# Nanobody Changes Against a Ruminococcus albus Toxin

The target is the toxin component of a toxin-antitoxin system from Ruminococcus albus, possibly one domain of it. The structures and the binding verdicts below are all computed predictions; none has been measured.

Target sequence: MDTLNFEWDEHKNEINKKKHGLSFETATEVFYDELAILFDDPDHSDDEERFLIIGTLKSSKICIVSHCYRDNDNVIRLISARMATKSEIRYYQEGV
Starting nanobody, numbered sequentially along the chain: EVQLVESGGGLVQAGGSLRLSCVASGIRVSYVTLAWYRQPPGNERDWVATIGLVGARYADSVKGRFTVSRDNAKNTLYLQMNSLEPEDTATYYCWDRSRNIWGQGTLVTVSS

In silico complex, binder last:
């Protein structure tokens, strides 16, 4: 069983919980979804490359998580997380 | 601009092995979901394998014989193919799912 290392700004986590009803602790679950789709986040080009992952939570809900990599790619830093839209769910379900 | 370039195909006898490479530019192979597909002569493209962040998945027909991996330093996706059979004869493509971008393919021919 692979173990990933996560980090985040706790203030951003509190904002995310308030705005989207989803904690970063719970959002980490999508990174263990073997069907998850990882892709670039082209709309964000500041100091640090950002990426998106769409995948399932243990609850079977589908969410999308914005993240970046730290510590020579050994740590995944969560930036934001939300439930997938209808079109994003269809995109995920059309999978491989 | 994203580009994927496959190589390593060729003629091999049944039971043999080959390793295919897919060199990427414009993306980092460690940060996106990538897949191998193959197109047997005269047929549709068939899914072979997908590699994500924490693991890989394989079509039933290749499970146990093929292994997908990547080398982040070379920005390259690999497909190690062992115990090759004539039915594995196909043009092999790597695919970036998020952008729907394909490489140009590399031909594998497995002779009996």
């Amino acid at each position: 069983m692979d173990t990933l290392n996560f980090e985040w700004d706790e203030h951003k986590n509190e904002i995310n919980k308030k705005k989207h009803g989803l904690s970063f602790e719970t959002a980490t679950e999508v990174f263990y979804d073997e069907l998850a789709i990882l892709f670039d986040d082209p709309d964000h080009s500041d100091d640090e490359e950002r990426f998106l992952i769409i995948g399932t939570l243990k609850s079977s809900k589908i969410c999308i998580v914005s993240h970046c990599y730290r510590d020579n790619d050994n740590v995944i830093r969560l930036i934001s997380a939300r439930m997938a839209t209808k079109s994003e769910i269809r995109y995920y379900q059309e999978g491989v | 601009e994203v580009q994927l370039v496959e190589s390593g195909g060729g003629l091999v006898q049944a039971g043999g092995s080959l390793r295919l490479s897919c060199v990427a530019s414009g993306i980092r192979v460690s940060y996106v979901t990538l897949a191998w597909y193959r197109q047997p002569p005269g047929n549709e493209r068939d899914w072979v394998a997908t590699i994500g962040l924490v693991g890989a998945r394989y079509a039933d027909s290749v499970k146990g014989r093929f292994t997908v991996s990547r080398d982040n330093a070379k920005n390259t996706l690999y497909l190690q193919m062992n115990s090759l059979e004539p039915e594995d004869t196909a043009t092999y493509y790597c695919w970036d799912r998020s952008r729907n971008i394909w490489g140009q393919g590399t031909l594998v021919t497995v002779s009996s």

1. The first candidate carries R57L and R97Y. In the starting design, binder Arg57, in CDR2, lies against target Glu34 and Leu35. Binder Arg97, in CDR3, contacts target Ile37, Tyr91 and Gly95 and hydrogen-bonds to Tyr91. The pair is predicted to be damaging, and the starting design remains the running best. The model gives no dependable placement for either new side chain. Tyrosine lacks arginine's positive charge, which may be part of the cost, but the two changes cannot be separated.

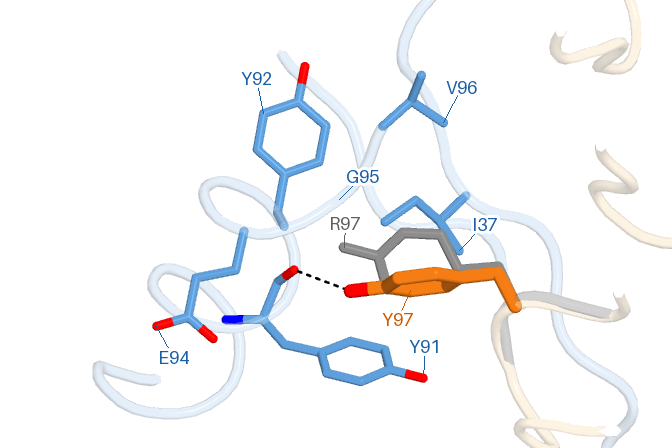
Close-up of R97Y, with the old side chain gray, the new one orange and target residues including Ile37, Tyr91, Glu94 and Val96 blue. Here and below, any dashes link polar atoms that lie close in one sampled model; a bond that most other predictions lack is treated as absent in the text.

2. The next change is R28H, in CDR1. Binder Arg28 forms a salt bridge with target Glu49, a loop residue. The change is predicted to be tolerated, ranking about level with the running best, which stays as it was. His28 has only slight contact with Glu49. Histidine is usually far less charged than arginine, so this salt bridge appears to contribute little to the predicted binding.

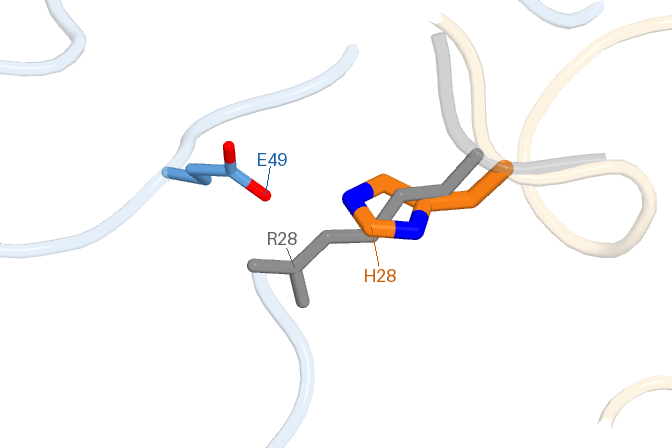
Close-up of R28H beside target Glu49.

3. V54L enlarges a nonpolar side chain in CDR2. Binder Val54 rests on target Leu4 and Tyr32, the latter on a helix. The candidate is predicted to bind more tightly and becomes the running best. Leu54 touches the same two residues, while binder Thr33 loses a hydrogen bond to the backbone of target Ala36. The likely gain is size: leucine offers more nonpolar surface to the same neighbors.

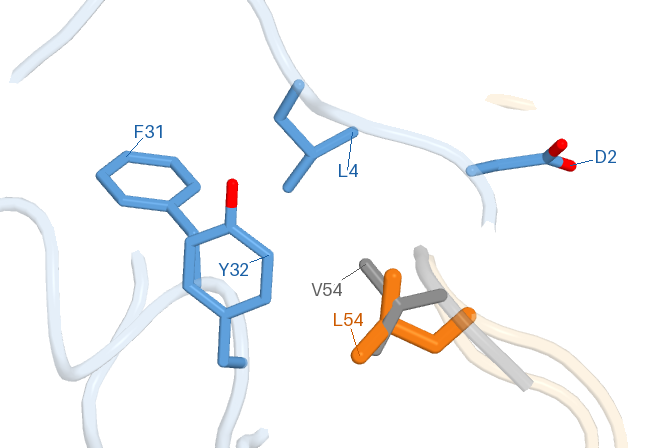
Close-up of V54L with target Asp2, Leu4, Phe31 and Tyr32.

4. Y31Q and L54A are tried together. Binder Tyr31, in CDR1, contacts target Phe51, Tyr69 and Asp73 and hydrogen-bonds to Asp73; binder Leu54 covers Leu4 and Tyr32. Predicted affinity falls by a large margin, and the running best is kept. Neither new side chain can be placed with confidence. Glutamine puts a polar group near two aromatic rings and alanine gives up nonpolar surface, so either change could contribute.

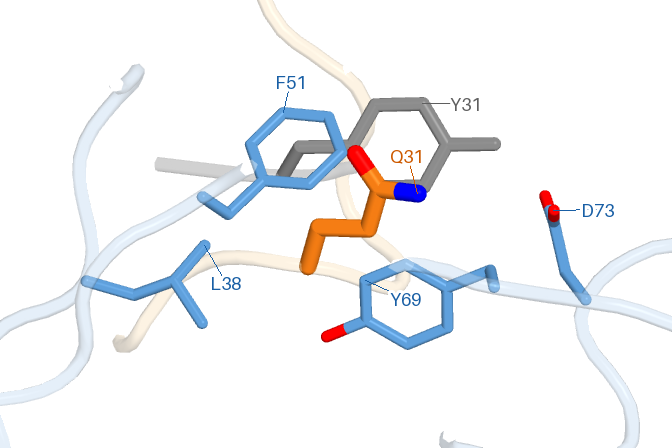
Close-up of Y31Q with target Leu38, Phe51, Tyr69 and Asp73.

5. S30K introduces a charge in CDR1, where binder Ser30 has no steady contact with the target. In the prediction the candidate comes out about even with the running best, so the change is not carried forward. Lys30 does reach target Asp73 and forms a salt bridge with it. The opposite charges explain the new contact, but it brings no clear predicted benefit by itself.

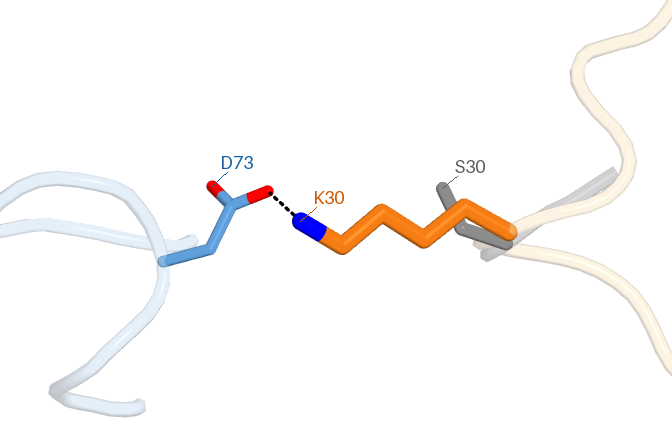
Close-up of S30K with target Asp73.

6. S30K returns, now joined by R57I. Binder Ser30 is still without a steady contact, and binder Arg57 lies against target Leu35. This pair is predicted to be advantageous, and both changes enter the running best. Lys30 again pairs with Asp73, while Ile57 rests against Glu34. Because S30K alone made little difference on the same background, R57I probably matters here, alone or in combination. The contacts themselves do not show why.

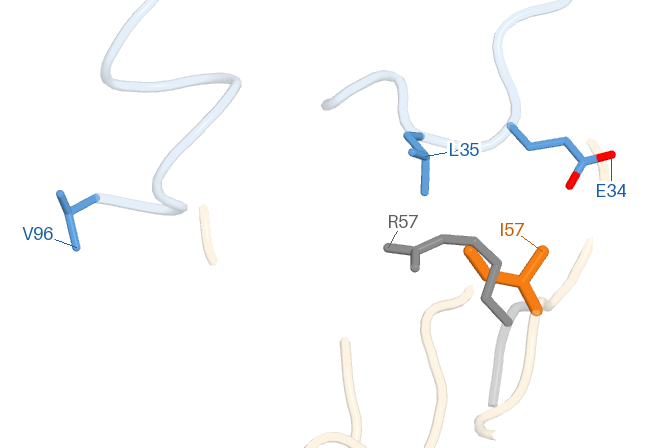
Close-up of R57I with target Glu34, Leu35 and Val96.

7. L54A is now combined with R97W. Binder Leu54 sits on target Tyr32; binder Arg97 contacts Ile37 and Gly95, and its side chain hydrogen-bonds to the backbone of Tyr91 and Tyr92. The candidate falls far behind in the prediction, leaving the running best unchanged. Ala54 shifts to Glu34, whereas Trp97 touches Ile37, Phe39, Tyr91, Tyr92 and Gly95. More contact at position 97 does not rescue the design. Lost nonpolar surface at position 54 is one possible reason, though the pair leaves the blame unassigned.

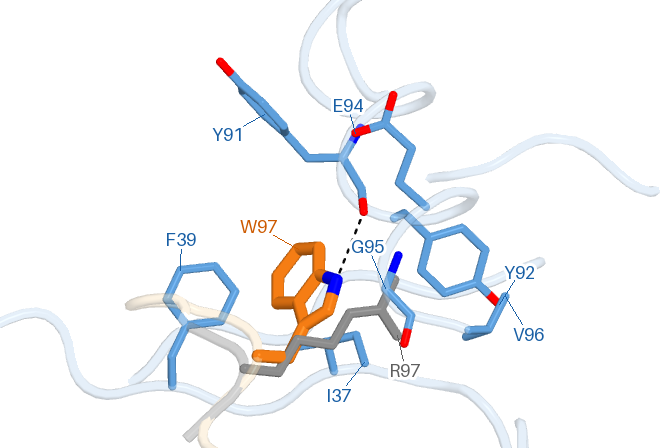
Close-up of R97W with target Ile37, Phe39, Tyr91, Glu94 and Val96.

8. R97K and R99P both fall in CDR3. Binder Arg97 has the contacts just described, and binder Arg99 forms a salt bridge with target Asp40. Together they are predicted to stabilize the complex, and both are carried forward. Lys97 forms a salt bridge with Glu94, and its side chain hydrogen-bonds to the backbone of Tyr91 and Gly95. Pro99 has no steady contact. Binder Thr33, Ala35 and Thr50 all gain contacts with target Val96. Lysine's charge suits Glu94, but the share owed to each change is unknown.

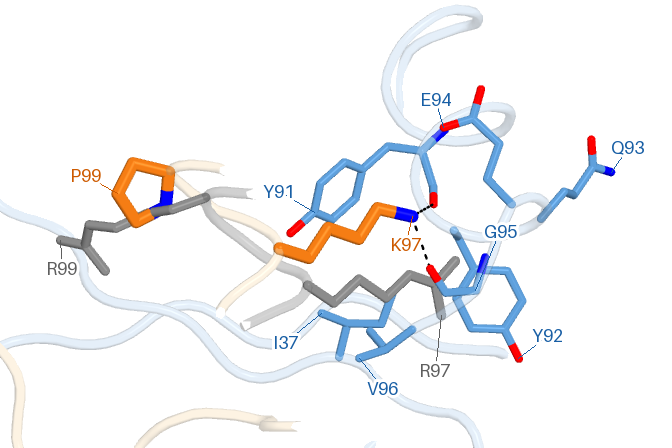
Close-up of R97K and R99P with target Ile37, Tyr91, Glu94, Gly95 and Val96.

9. R28I and T33S change two CDR1 positions. Binder Arg28 pairs with target Glu49. Binder Thr33 touches Ile37 and Val96 and holds the backbone of Leu38 through hydrogen bonds from both its backbone and its side chain. The prediction shows no clear change in affinity, and the running best stands. Ile28 has no steady contact; Ser33 loses Val96 but keeps both kinds of hydrogen bond. Serine retains threonine's hydroxyl, which may be why the swap is tolerated.

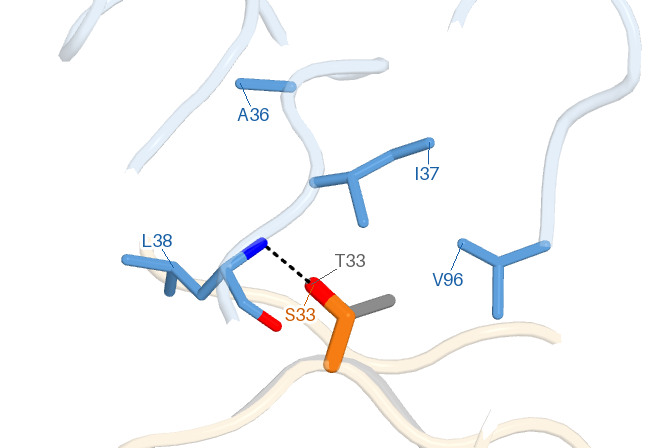
Close-up of T33S with target Ala36, Ile37, Leu38 and Val96.

10. Y31E is tested alone. Binder Tyr31 lies against target Phe51, Tyr69 and Asp73, with a hydrogen bond to Asp73. The change is predicted to destabilize the complex severely, and it is dropped. The new side chain has no reliable modelled position. A negative charge near Asp73 would be expected to meet repulsion, and glutamate also lacks tyrosine's aromatic surface.

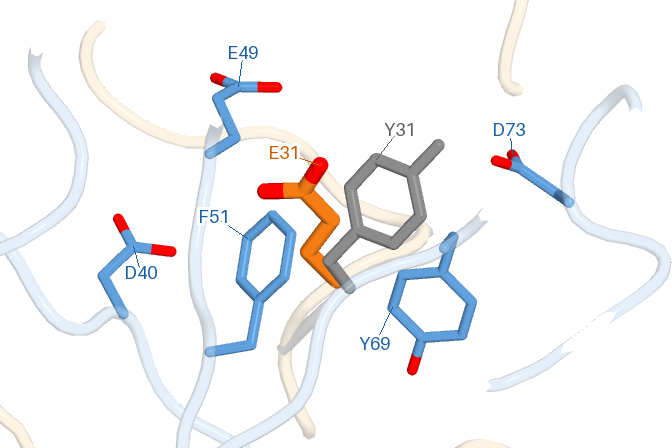
Close-up of Y31E, laid onto the earlier design's pose, with target Asp40, Glu49, Phe51, Tyr69 and Asp73.

11. I57S replaces a nonpolar CDR2 side chain with a small polar one. Binder Ile57 makes only light contact with target Glu34 and Leu35. The candidate is predicted to bind more weakly, and isoleucine is retained. Ser57 has no steady contact. Lost nonpolar surface is a plausible cause, although such light contact explains the result only in part.

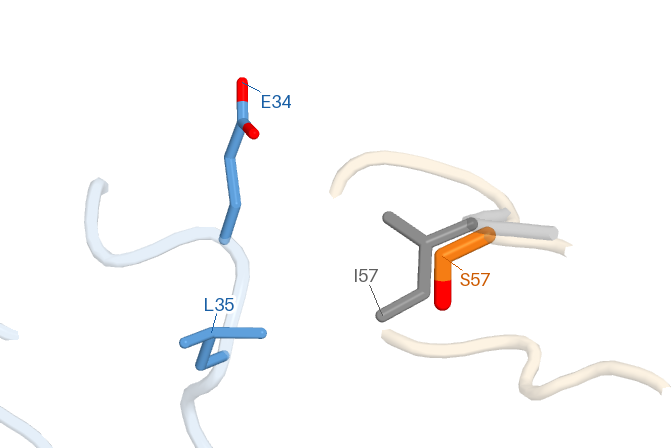
Close-up of I57S with target Glu34 and Leu35.

12. T33V exchanges a hydroxyl for a methyl group at nearly the same size. Binder Thr33 touches target Ile37 and Val96 and hydrogen-bonds to the backbone of Leu38 through its own backbone and its side chain. Predicted affinity drops sharply, and the change is discarded. No trustworthy pose emerges for Val33. Valine cannot make the side-chain hydrogen bond, the likeliest reason given that serine was tolerated here.

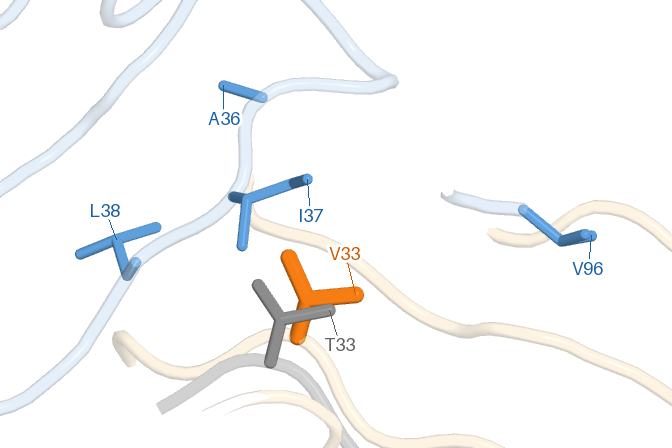
Close-up of T33V with target Ala36, Ile37, Leu38 and Val96.

13. Y31I puts a branched nonpolar side chain in CDR1. Binder Tyr31 still contacts target Phe51, Tyr69 and Asp73 and hydrogen-bonds to Asp73. The candidate comes out ahead in the prediction and becomes the running best. Ile31 gives up Asp73 but contacts Leu38, Phe51 and Tyr69. Elsewhere, binder Arg28 gains a salt bridge with Asp73, while Lys97 loses its salt bridge with Glu94. A nonpolar side chain probably suits this largely nonpolar patch.

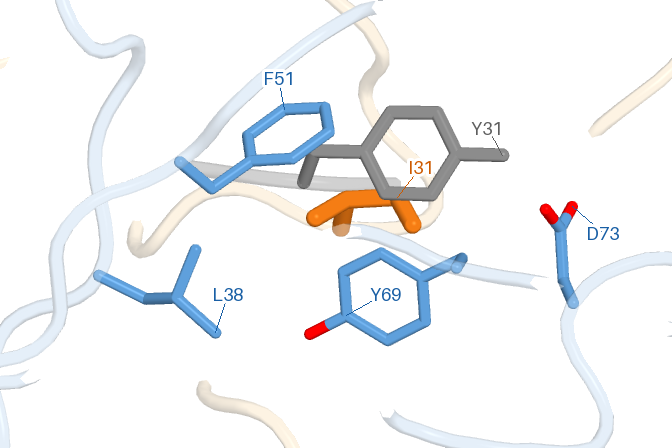
Close-up of Y31I with target Leu38, Phe51, Tyr69 and Asp73.

14. V32S and K97F come together. Binder Val32, in CDR1, sits against target Phe39 and Phe51. Binder Lys97 touches Tyr91, Gly95 and Val96, and its side chain hydrogen-bonds to the backbone of Tyr91 and Gly95. The pair is predicted to be highly damaging, so neither change is kept. The model cannot settle either new side chain. Serine offers little nonpolar surface and phenylalanine cannot replace lysine's hydrogen bonds; both losses may count.

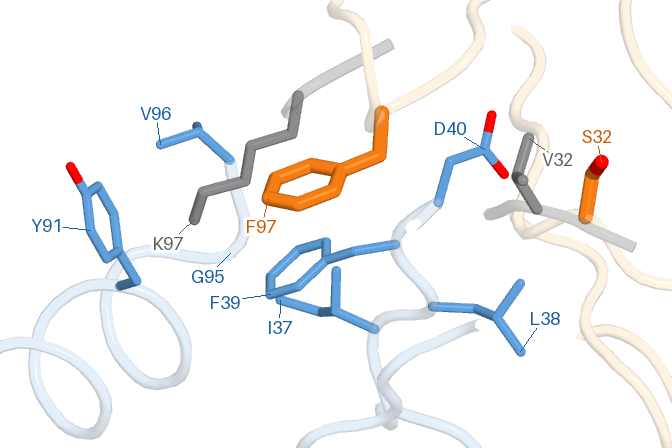
Close-up of V32S and K97F with target Phe39, Asp40, Tyr91, Gly95 and Val96.

15. G26I and T33I both add nonpolar bulk to CDR1. Binder Gly26 comes only lightly near target Asp40, while Thr33 keeps its contacts with Ile37 and Val96 and its paired hydrogen bonds to the Leu38 backbone. The candidate is predicted to bind much more weakly, and the running best holds. Neither isoleucine has a dependable placement. Like valine, isoleucine lacks the hydroxyl at position 33, though G26I may also contribute.

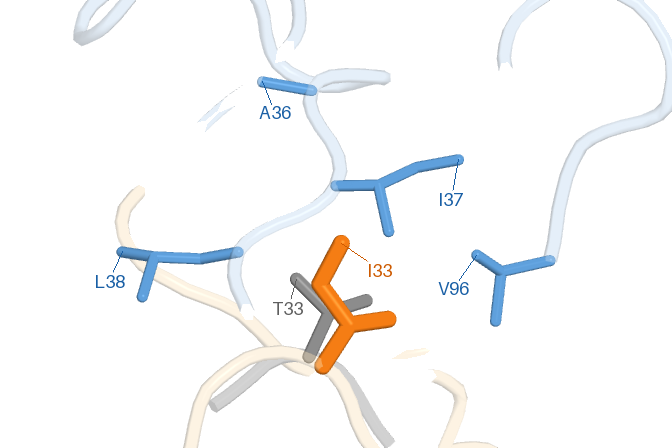
Close-up of T33I, laid onto the earlier design's pose, with target Ala36, Ile37, Leu38 and Val96.

16. K30A and L54F are paired. Binder Lys30 forms a salt bridge with target Asp73, and binder Leu54 covers Leu4 and Tyr32. Predicted affinity falls steeply, and both changes are rejected. Ala30 has no steady contact, while Phe54 keeps Leu4 and Tyr32 and adds Asp2. The lost charge pairing may contribute, but the contacts do not explain so large a fall.

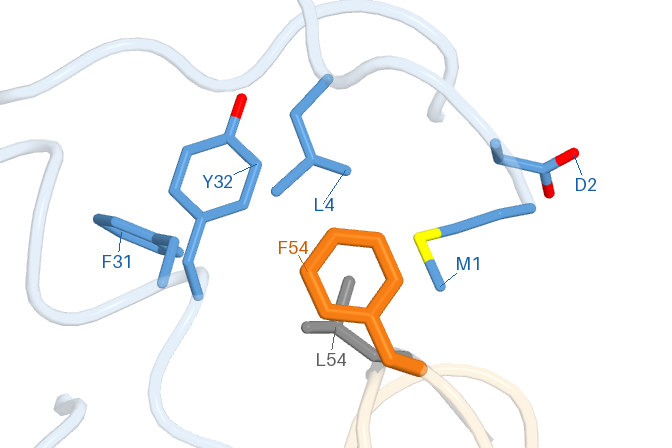
Close-up of L54F with target Asp2, Leu4, Phe31 and Tyr32.

17. K97Y tests an aromatic side chain alone in CDR3. Binder Lys97 contacts target Tyr91, Gly95 and Val96, with side-chain hydrogen bonds to the backbone of Tyr91 and Gly95. The change is predicted to be severely damaging, and lysine stays. Tyr97 touches Ile37, Phe39, Tyr91, Tyr92 and Gly95 and still forms hydrogen bonds. However, binder Thr33, Ala35 and Tyr37 all lose Val96, so the larger aromatic side chain may disturb its surroundings.

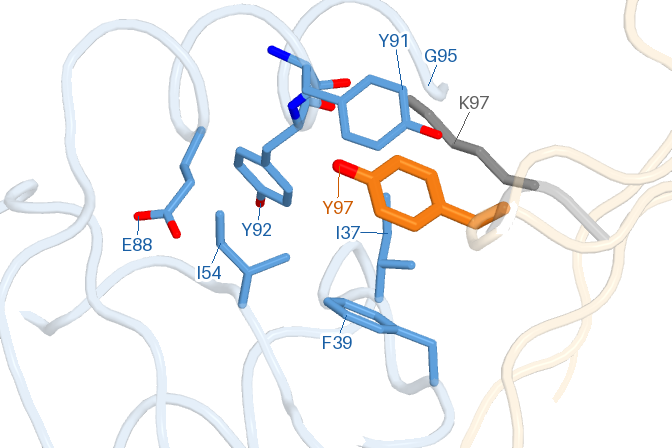
Close-up of K97Y with target Ile37, Phe39, Tyr91, Tyr92 and Gly95.

The overall best is the candidate from trial 13, predicted to bind far more tightly than the starting design. It carries S30K, Y31I, V54L, R57I, R97K and R99P.

Final nanobody: EVQLVESGGGLVQAGGSLRLSCVASGIRVKIVTLAWYRQPPGNERDWVATIGLLGAIYADSVKGRFTVSRDNAKNTLYLQMNSLEPEDTATYYCWDKSPNIWGQGTLVTVSS

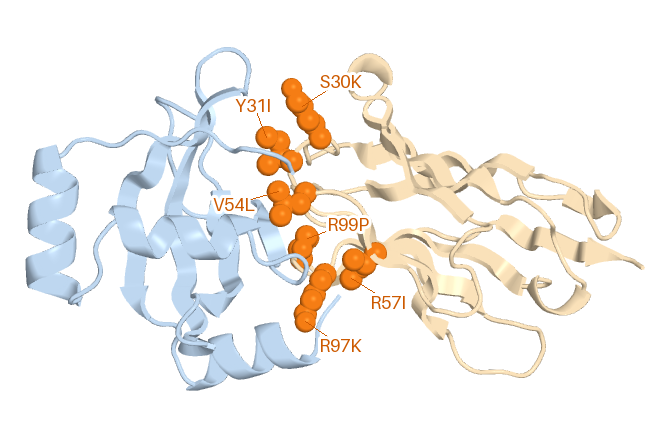
The whole final complex, target pale blue and binder pale orange, with side chains that differ from the start shown as orange spheres.

**What this target wants from a binder**

The predictions favor a nonpolar CDR1 and CDR2 surface held in place by a few exact polar contacts. At position 31, isoleucine suits target Leu38, Phe51 and Tyr69; glutamate is strongly disfavored, and glutamine failed alongside another change. Position 33 appears to need a hydroxyl for the Leu38 backbone: serine was tolerated in a pair, while valine alone was badly damaging. At position 54, leucine is favored over valine against Leu4 and Tyr32; alanine and phenylalanine appeared only in failing pairs. Isoleucine is favored over serine at position 57.

In CDR3, lysine is the best-supported choice at position 97, near Tyr91, Gly95 and Val96. Aromatic side chains are best avoided there: tyrosine failed alone, and every pair containing an aromatic also fell behind. Proline at position 99 came only with that lysine, so its own value is unknown. Position 28 looks forgiving, and lysine at position 30 reaches Asp73 without a clear benefit of its own. Valine at position 32 meets Phe39 and Phe51, but its replacement was never tested alone. Extra contact is no guarantee of a better prediction.